Student: The target is an actinomycete glutathione S-transferase: MTLQHIALESDWQAAQATGTYPISTRGRLIAEEGFMHCSGSPEQRGGVVSRFYADVTEPLLVLTLDEQALAAHGLDVRYEPAVLGGDELFPHVYGGDLPVGCVSQVDPLER
The starting antibody Fv is: VH: EVQLVESGGGLVQPGRSLRLSCAASGFISPYSSMNWVRQAPGKGLEWVSGINLWDGRISYADSVQGRFTISRDNGKNSLYLQMNSLRAEDTALYFCAKQSLLRRPGKSFDVWGQGTMVTVSS VL: QSELTQPRSVSGSPGQSVTISCTGSSSNIGAGMPVHWYQQHPGKAPKLLISGDDERPSGVPDRFSGSKSGNTASLTISGLQAEDEADYYCQSYDDSLKYWVFGTGTDVTVL

Folding the sequences together gives this model.
Amino acid sequence: MTLQHIALESDWQAAQATGTYPISTRGRLIAEEGFMHCSGSPEQRGGVVSRFYADVTEPLLVLTLDEQALAAHGLDVRYEPAVLGGDELFPHVYGGDLPVGCVSQVDPLER
Amino acid sequence: EVQLVESGGGLVQPGRSLRLSCAASGFISPYSSMNWVRQAPGKGLEWVSGINLWDGRISYADSVQGRFTISRDNGKNSLYLQMNSLRAEDTALYFCAKQSLLRRPGKSFDVWGQGTMVTVSS
Amino acid sequence: QSELTQPRSVSGSPGQSVTISCTGSSSNIGAGMPVHWYQQHPGKAPKLLISGDDERPSGVPDRFSGSKSGNTASLTISGLQAEDEADYYCQSYDDSLKYWVFGTGTDVTVL
Repeated sequence: MTLQHIALESDWQAAQATGTYPISTRGRLIAEEGFMHCSGSPEQRGGVVSRFYADVTEPLLVLTLDEQALAAHGLDVRYEPAVLGGDELFPHVYGGDLPVGCVSQVDPLER
Repeated sequence: EVQLVESGGGLVQPGRSLRLSCAASGFISPYSSMNWVRQAPGKGLEWVSGINLWDGRISYADSVQGRFTISRDNGKNSLYLQMNSLRAEDTALYFCAKQSLLRRPGKSFDVWGQGTMVTVSS
Repeated sequence: QSELTQPRSVSGSPGQSVTISCTGSSSNIGAGMPVHWYQQHPGKAPKLLISGDDERPSGVPDRFSGSKSGNTASLTISGLQAEDEADYYCQSYDDSLKYWVFGTGTDVTVL
């Protein structure tokens, strides 16, 4: 099972300068949401791209998260519905903004 | 920031039809529902209809079921309300409103348009 | 009748506190459904004031607070100001009817 997040390239570049990545989902900070929205499968990731990024022409990245690194930084992964009343469970990362060291792989999103 | 602008209101006779539009500017999160809420002159707020952007489910208040149809156009970022068989009691200011489906702010109606007036009178 | 009951009006002098009650039933507030509050100035659209019983969205002054107990929610405006003169509506979900219900509305007058 792969834990991944779709990011704007510009947001990831900014995070490398500050050491932490603050975005939960398009248009919303982790501080506002209380957790980071993630995907646990290629199907979930594809759904995020189609639902959230269909109109976005800027470069997108797939960030792969290391669950052991998350735990070492005091962050935990909970599987929960993405929306209230939803049936499908998505991984959410709790505990604050994401340290860049928790990202084990960065790939361009081809579409 | 999201802004909503309604249009299509007017004066119509009972039994006739009218189609309302709501144009959205800015990004509407798929973690949302889009809704019509109406307010009769001098009265309170009444939820009319909504469409869940996450799963596409549609719902209607009992007072409009079978007469009104909500729809959206994903490509134009627009919400519509087709109102058939209009009655005098449908006279109201009709607001377009975005509802969050996230735990924060917990299914609240967090963005509203200024409304479009529908008057049903002979 | 699927509406929440509020007092028709309340009034207070500048600097005083006023409290608006919102009473529902065992199928909505009494079932634990969240209560939201909206402020509406004359001729204007409603604005979200309190969400999820007691949370203030960004930009809402801290003199507005909410609480809930049993079938009743309350909105308190402390340090009442002239701009607080408006109509106030509560809102919840009715689990029996399966749709959204608003309160009857309260007109707040600043003396």
Where do they meet?

Tutor: Every structure and binding change here is computed from a modelled interface rather than measured. Numbering is sequential along each chain; HC and LC mark the antibody's heavy and light chains, and unmarked residues are the target's.

HC Trp54 nestles among Arg51, Phe52, Ala82, Val83 and Phe90, its backbone hydrogen-bonded to Arg51. HC Pro30 and HC Tyr31 share that largely hydrophobic patch, while the third HC binding loop reaches Val83, Leu84 and Arg28. Each variant is built on and compared with the template, the best design so far.

Student: What's the binding outcome of HC tyrosine 31 to leucine with HC phenylalanine 109 to arginine?

Tutor: A predicted improvement, so both enter the template. HC Leu31 keeps Phe52 and Val83 but gives up Thr25, Ala82 and a hydrogen bond to His37. HC position 109 makes no steady contact either way. Elsewhere, HC Arg103 loses its Glu80 salt bridge, while LC Pro34 and LC Tyr93 settle against Leu84. Neither edit can be credited alone.

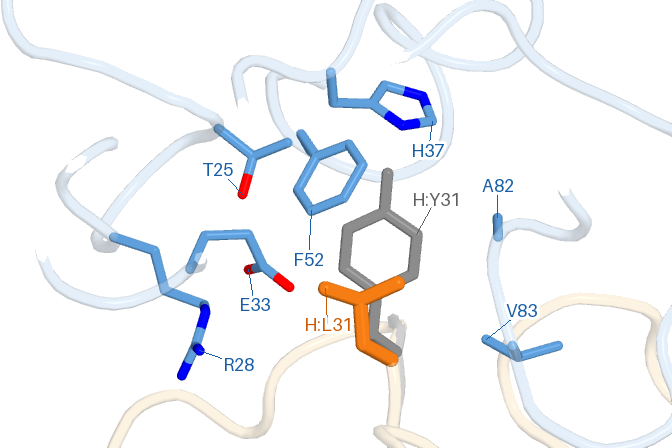
HC tyrosine 31 to leucine near Phe52 and Val83, with the old side chain gray, the new orange and target residues blue. Throughout, dashed lines are the polar contacts of just the one model drawn; the discussion ignores those that don't recur across predictions.

Student: Is binding preserved, improved or reduced following HC proline 30 to glycine and HC tryptophan 54 to phenylalanine?

Tutor: Reduced, in the prediction. HC Phe54 retains tryptophan's contacts, but HC Gly30 only grazes Arg51 and Phe52, and HC Leu31 leaves Val83. Losing proline's ring may loosen the loop.

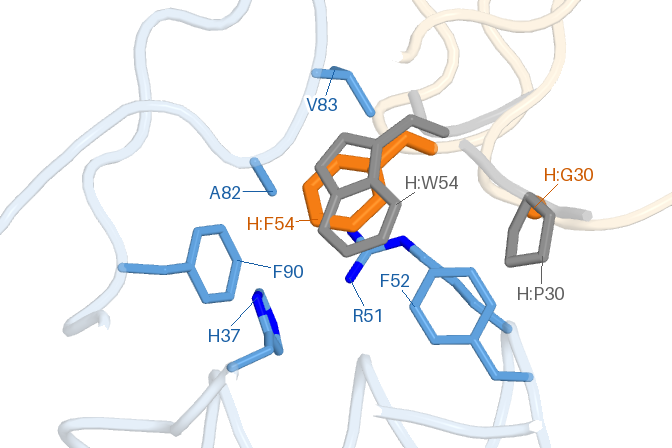
HC proline 30 to glycine and HC tryptophan 54 to phenylalanine, near Arg51 and Phe52.

Student: Does HC tryptophan 54 to isoleucine with HC aspartate 55 to glutamate sacrifice binding strength?

Tutor: Yes, predicted strength falls sharply. HC Ile54 loses Ala82, Phe90 and the Arg51 hydrogen bond, suggesting a branched chain cannot replace a broad ring. HC Glu55 gains hydrogen bonds to the backbone of Asp87 and Glu88, but sits near Asp87's like charge.

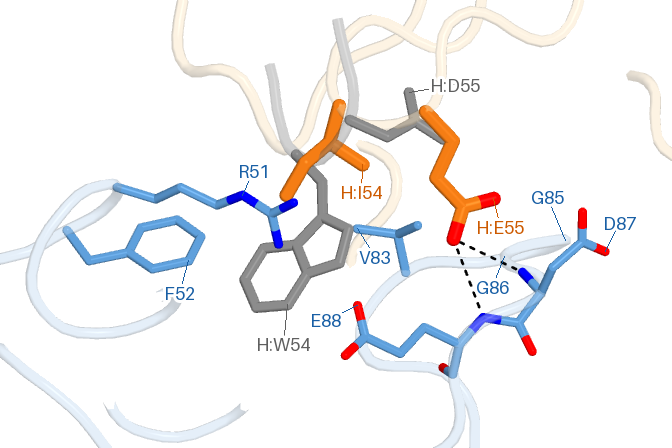
HC tryptophan 54 to isoleucine and HC aspartate 55 to glutamate, near Phe52 and Asp87.

Student: With HC tryptophan 54 to glutamate and LC aspartate 95 to threonine, does the binder become less sticky?

Tutor: Yes, far less sticky, as modelled. HC Glu54 holds only Val83 and approaches the negative Glu88, probably a poor exchange for hydrophobic burial. The LC edit removes just a faint touch on Gly85.

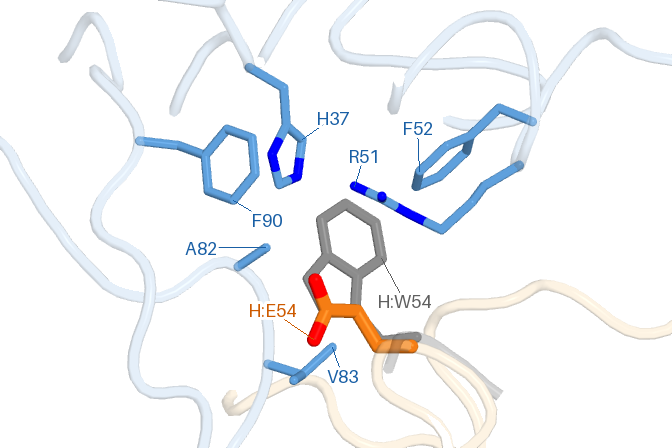
HC tryptophan 54 to glutamate, near Phe52, Val83 and Phe90.

Student: Is HC leucine 31 to phenylalanine with LC lysine 98 to leucine predicted to improve on the template?

Tutor: No, a step backward. HC Phe31 adds Thr25 and Arg28, but LC Leu98 lacks lysine's hydrogen bond to the Gly85 backbone, and LC Trp100 leaves Leu84. The LC losses may outweigh the gain.

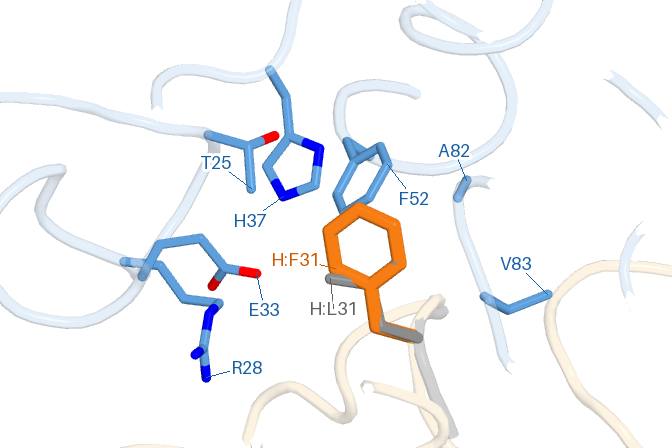
HC leucine 31 to phenylalanine, near Thr25, Arg28 and Phe52.

Student: What comes of HC phenylalanine 27 to histidine with HC leucine 101 to tyrosine?

Tutor: A reduction in predicted binding. HC His27 scarcely reaches Arg26, where phenylalanine rests. HC Tyr101 keeps Val83 and its backbone bond with Leu84, and now leans on Leu84 too, but its loop loses contacts with Arg28 and brings HC Arg104 near the positive Arg78.

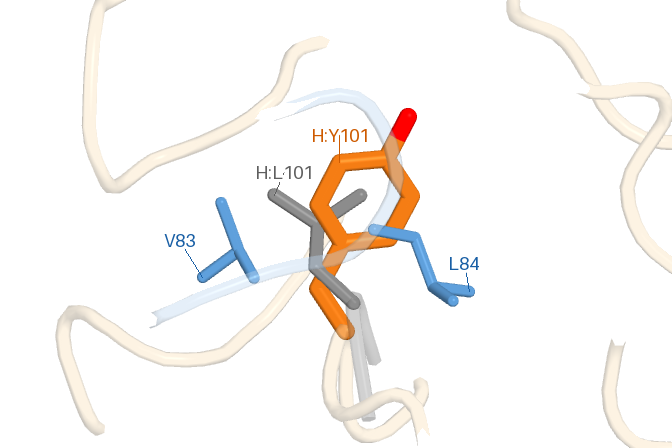
HC leucine 101 to tyrosine, near Val83 and Leu84.

Student: Is binding preserved, improved or reduced after HC phenylalanine 27 to glutamate and HC proline 30 to tryptophan?

Tutor: Computed binding is reduced. HC Glu27 lets go of Arg26 despite their opposite charges. HC Trp30, though larger than proline, loses Phe52 and merely brushes Arg51.

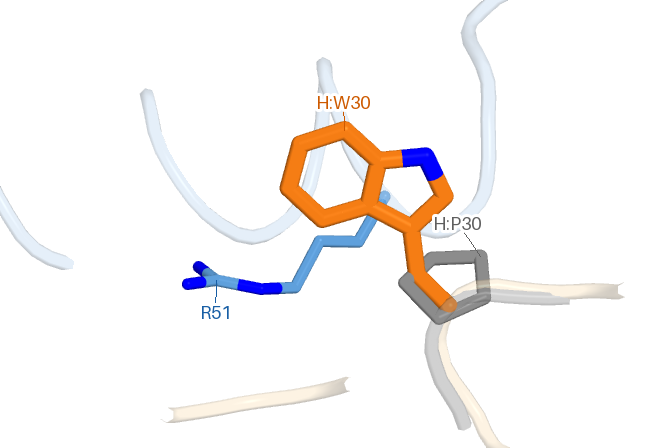
HC proline 30 to tryptophan near Arg51, with the old binder laid onto the new pose.

Student: Does HC leucine 31 to aspartate with HC tryptophan 54 to proline sacrifice strength?

Tutor: Yes, a great deal of predicted strength. The binder shifts, with HC Asp31 retaining only Phe52 and HC Pro54 only Val83. These smaller side chains, one charged, probably cover the hydrophobic patch poorly.

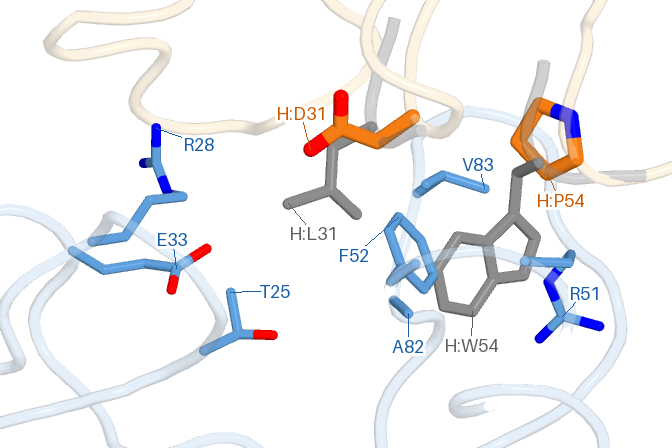
HC leucine 31 to aspartate and HC tryptophan 54 to proline, near Phe52 and Val83.

Student: With HC arginine 57 to lysine and LC aspartate 95 to glycine, is the binder less sticky?

Tutor: No, it is modelled as about equally sticky, so the template stays. Only glancing contacts with Gly85 and Asp87 disappear, and these apparently contribute little.

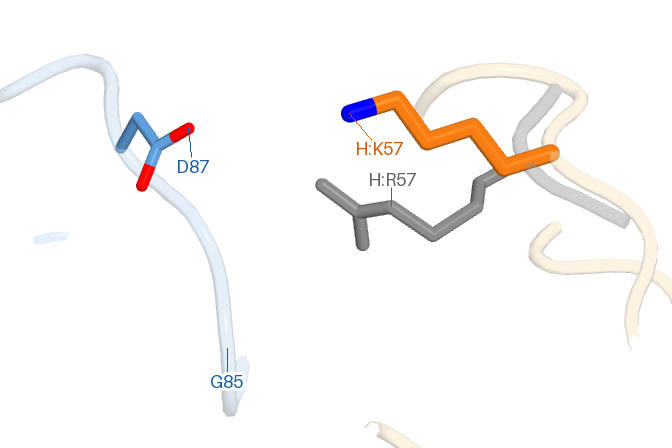
HC arginine 57 to lysine, near Gly85 and Asp87.

Student: Is HC leucine 102 to valine with LC proline 34 to serine a predicted improvement?

Tutor: No, roughly equal, and neither is kept. HC Val102 trades Arg28 for Val83, while LC Ser34 nearly loses Leu84. Nearby gains and losses may balance out.

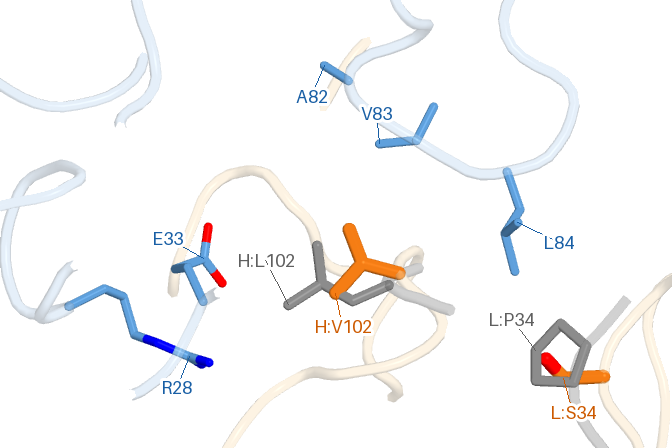
HC leucine 102 to valine and LC proline 34 to serine, near Arg28, Val83 and Leu84.

Student: What's the outcome of HC phenylalanine 27 to asparagine with HC leucine 31 to tryptophan?

Tutor: Weaker predicted binding. HC Asn27 loses Arg26, and HC Trp31 reaches only the residues leucine already touches. HC Pro30 also leaves Arg51, so the added bulk seems to buy nothing.

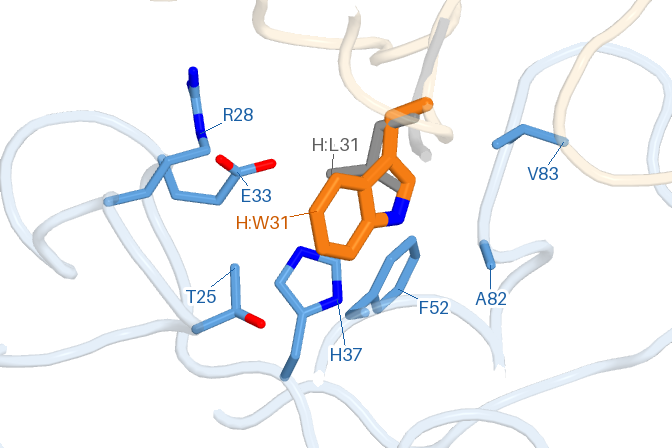
HC leucine 31 to tryptophan, near Phe52 and Val83.

Student: Is binding preserved, improved or reduced following HC phenylalanine 27 to glutamate and HC aspartate 55 to tyrosine?

Tutor: Greatly reduced, by the prediction. The ring that meets Arg26 is gone, but the binder's placement is too uncertain for contacts to explain the result.

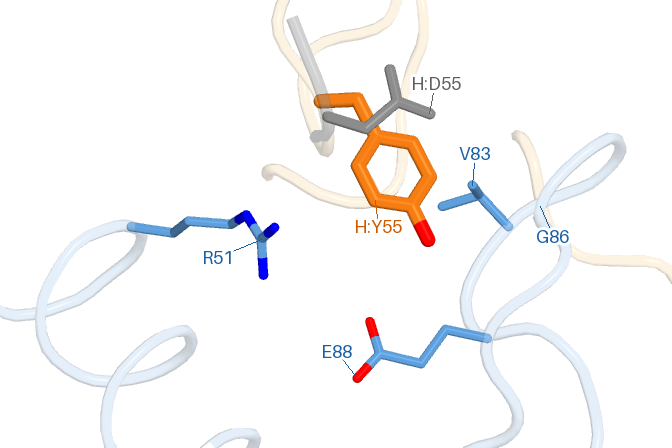
HC aspartate 55 to tyrosine, with Val83, Gly86 and Glu88.

Student: Does HC asparagine 52 to phenylalanine with HC tryptophan 54 to glutamate sacrifice strength?

Tutor: Yes, the computed loss is large. The binder shifts, and HC Glu54 keeps the Arg51 hydrogen bond but loses Phe52 and Phe90, suggesting that bond alone is insufficient. HC Phe52 loses asparagine's light touch on Val83 and Leu84.

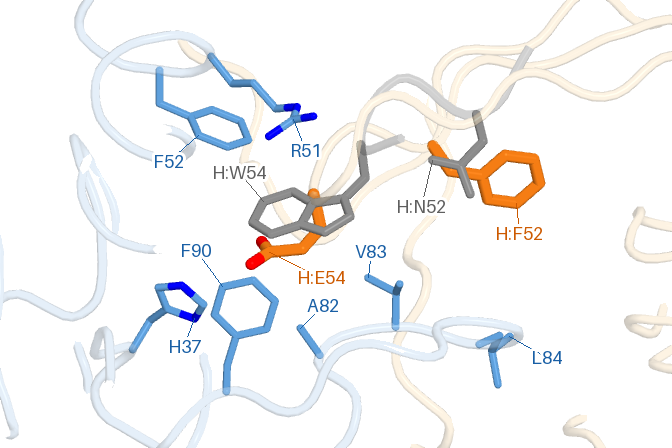
HC asparagine 52 to phenylalanine and HC tryptophan 54 to glutamate, near target Phe52, Val83 and Leu84.

Student: With HC leucine 31 to phenylalanine and HC tryptophan 54 to phenylalanine, does the binder become less sticky?

Tutor: No, it is predicted to be stickier, and becomes the template. HC Phe54 preserves tryptophan's contacts, while HC Phe31 adds Thr25 and His37. Each edit appears in an earlier, weaker variant, so either their partners there carry the cost or these rings suit each other.

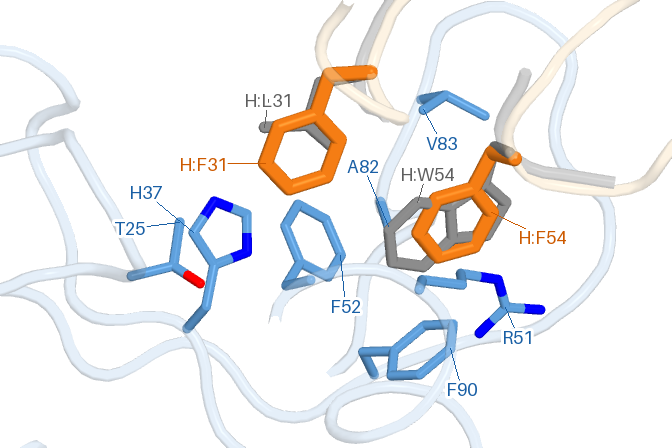
HC leucine 31 to phenylalanine and HC tryptophan 54 to phenylalanine, near His37, Phe52 and Phe90.

Student: Is HC phenylalanine 31 to leucine with HC aspartate 55 to tyrosine predicted to improve on this template?

Tutor: Yes, an improvement, and both carry forward. HC Leu31 gives up only Thr25. Where aspartate has no steady contact, HC Tyr55 lies against Val83 and Gly86 and hydrogen-bonds to Glu88; a neutral ring plausibly suits this acidic loop. HC Ser108 also gains a hydrogen bond to Arg28. The same tyrosine fares badly alongside HC Glu27 on the previous template, so context appears to matter.

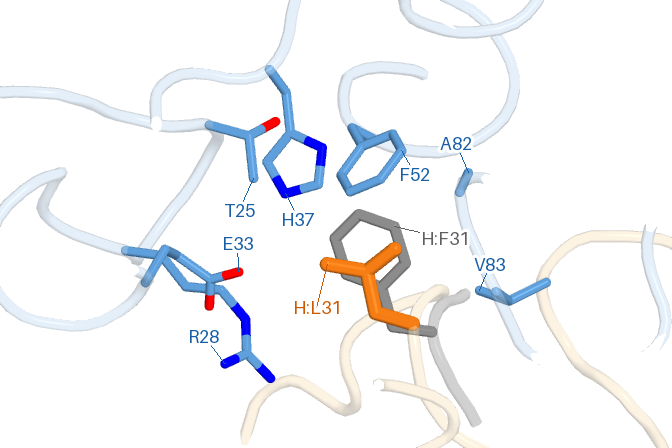
HC phenylalanine 31 to leucine, near His37, Phe52 and Val83.

Student: What's the binding outcome of HC leucine 31 to tyrosine with HC serine 108 to glycine?

Tutor: A predicted reduction. HC Tyr31 gains Thr25 and a His37 hydrogen bond, but HC Gly108 loses serine's bond to Arg28, and HC Tyr55 leaves Gly86. Other Arg28 contacts return, so the contacts give no clear explanation.

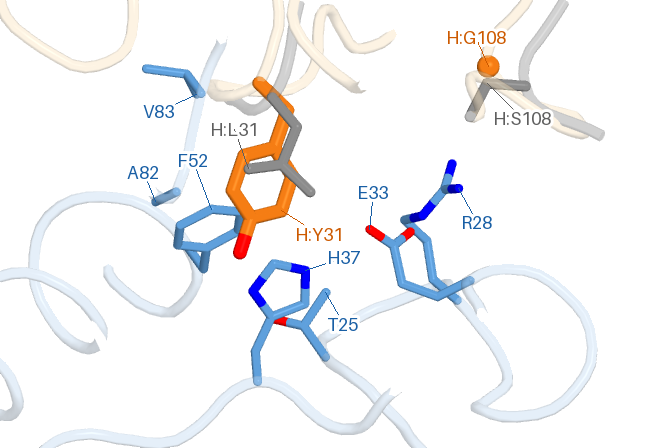
HC leucine 31 to tyrosine and HC serine 108 to glycine, near Arg28 and His37.

Student: Is binding preserved, improved or reduced after LC tyrosine 93 to histidine and LC tryptophan 100 to tyrosine?

Tutor: Reduced, as modelled. LC His93 keeps Leu84 but loses Gly85, and LC Tyr100 no longer reaches Leu84. The smaller rings probably enclose this loop less well.

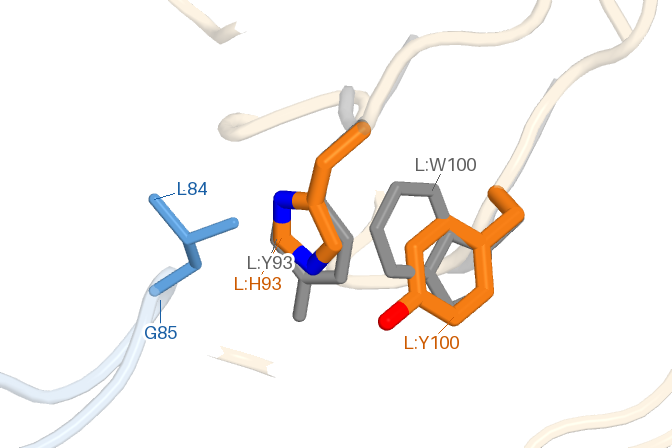
LC tyrosine 93 to histidine and LC tryptophan 100 to tyrosine, near Leu84 and Gly85.

Student: Which design comes out best?

Tutor: The template carrying HC Leu31, HC Phe54, HC Tyr55 and HC Arg109. Its interface is confidently modelled, and it is predicted to bind far better than the start: VH: EVQLVESGGGLVQPGRSLRLSCAASGFISPLSSMNWVRQAPGKGLEWVSGINLFYGRISYADSVQGRFTISRDNGKNSLYLQMNSLRAEDTALYFCAKQSLLRRPGKSRDVWGQGTMVTVSS VL: QSELTQPRSVSGSPGQSVTISCTGSSSNIGAGMPVHWYQQHPGKAPKLLISGDDERPSGVPDRFSGSKSGNTASLTISGLQAEDEADYYCQSYDDSLKYWVFGTGTDVTVL

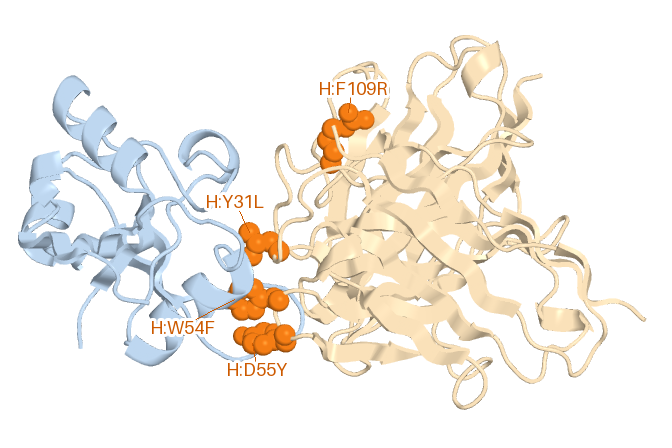
The final complex, target pale blue and binder pale orange, with side chains that differ from the start as orange spheres.

Student: What does this target want from a binder?

Tutor: The predictions favor hydrophobic cover over Phe52, Val83 and Leu84. That means an aromatic ring at HC position 54, supported by HC Pro30 and by leucine or phenylalanine at HC position 31, depending on the neighbors. HC Leu101 supplies a backbone bond to Leu84, and the large rings of LC Tyr93 and LC Trp100 flank that residue. At the edges, the favored design sets HC Phe27 against Arg26, with hydrogen bonds from HC Tyr55 to Glu88 and HC Ser108 to Arg28.

The predictions disfavor nonaromatic replacements at HC position 54, polar ones at HC position 27, glycine or tryptophan at HC position 30, and acidic side chains on the hydrophobic patch. Because the edits come in pairs, each single-position preference remains an inference.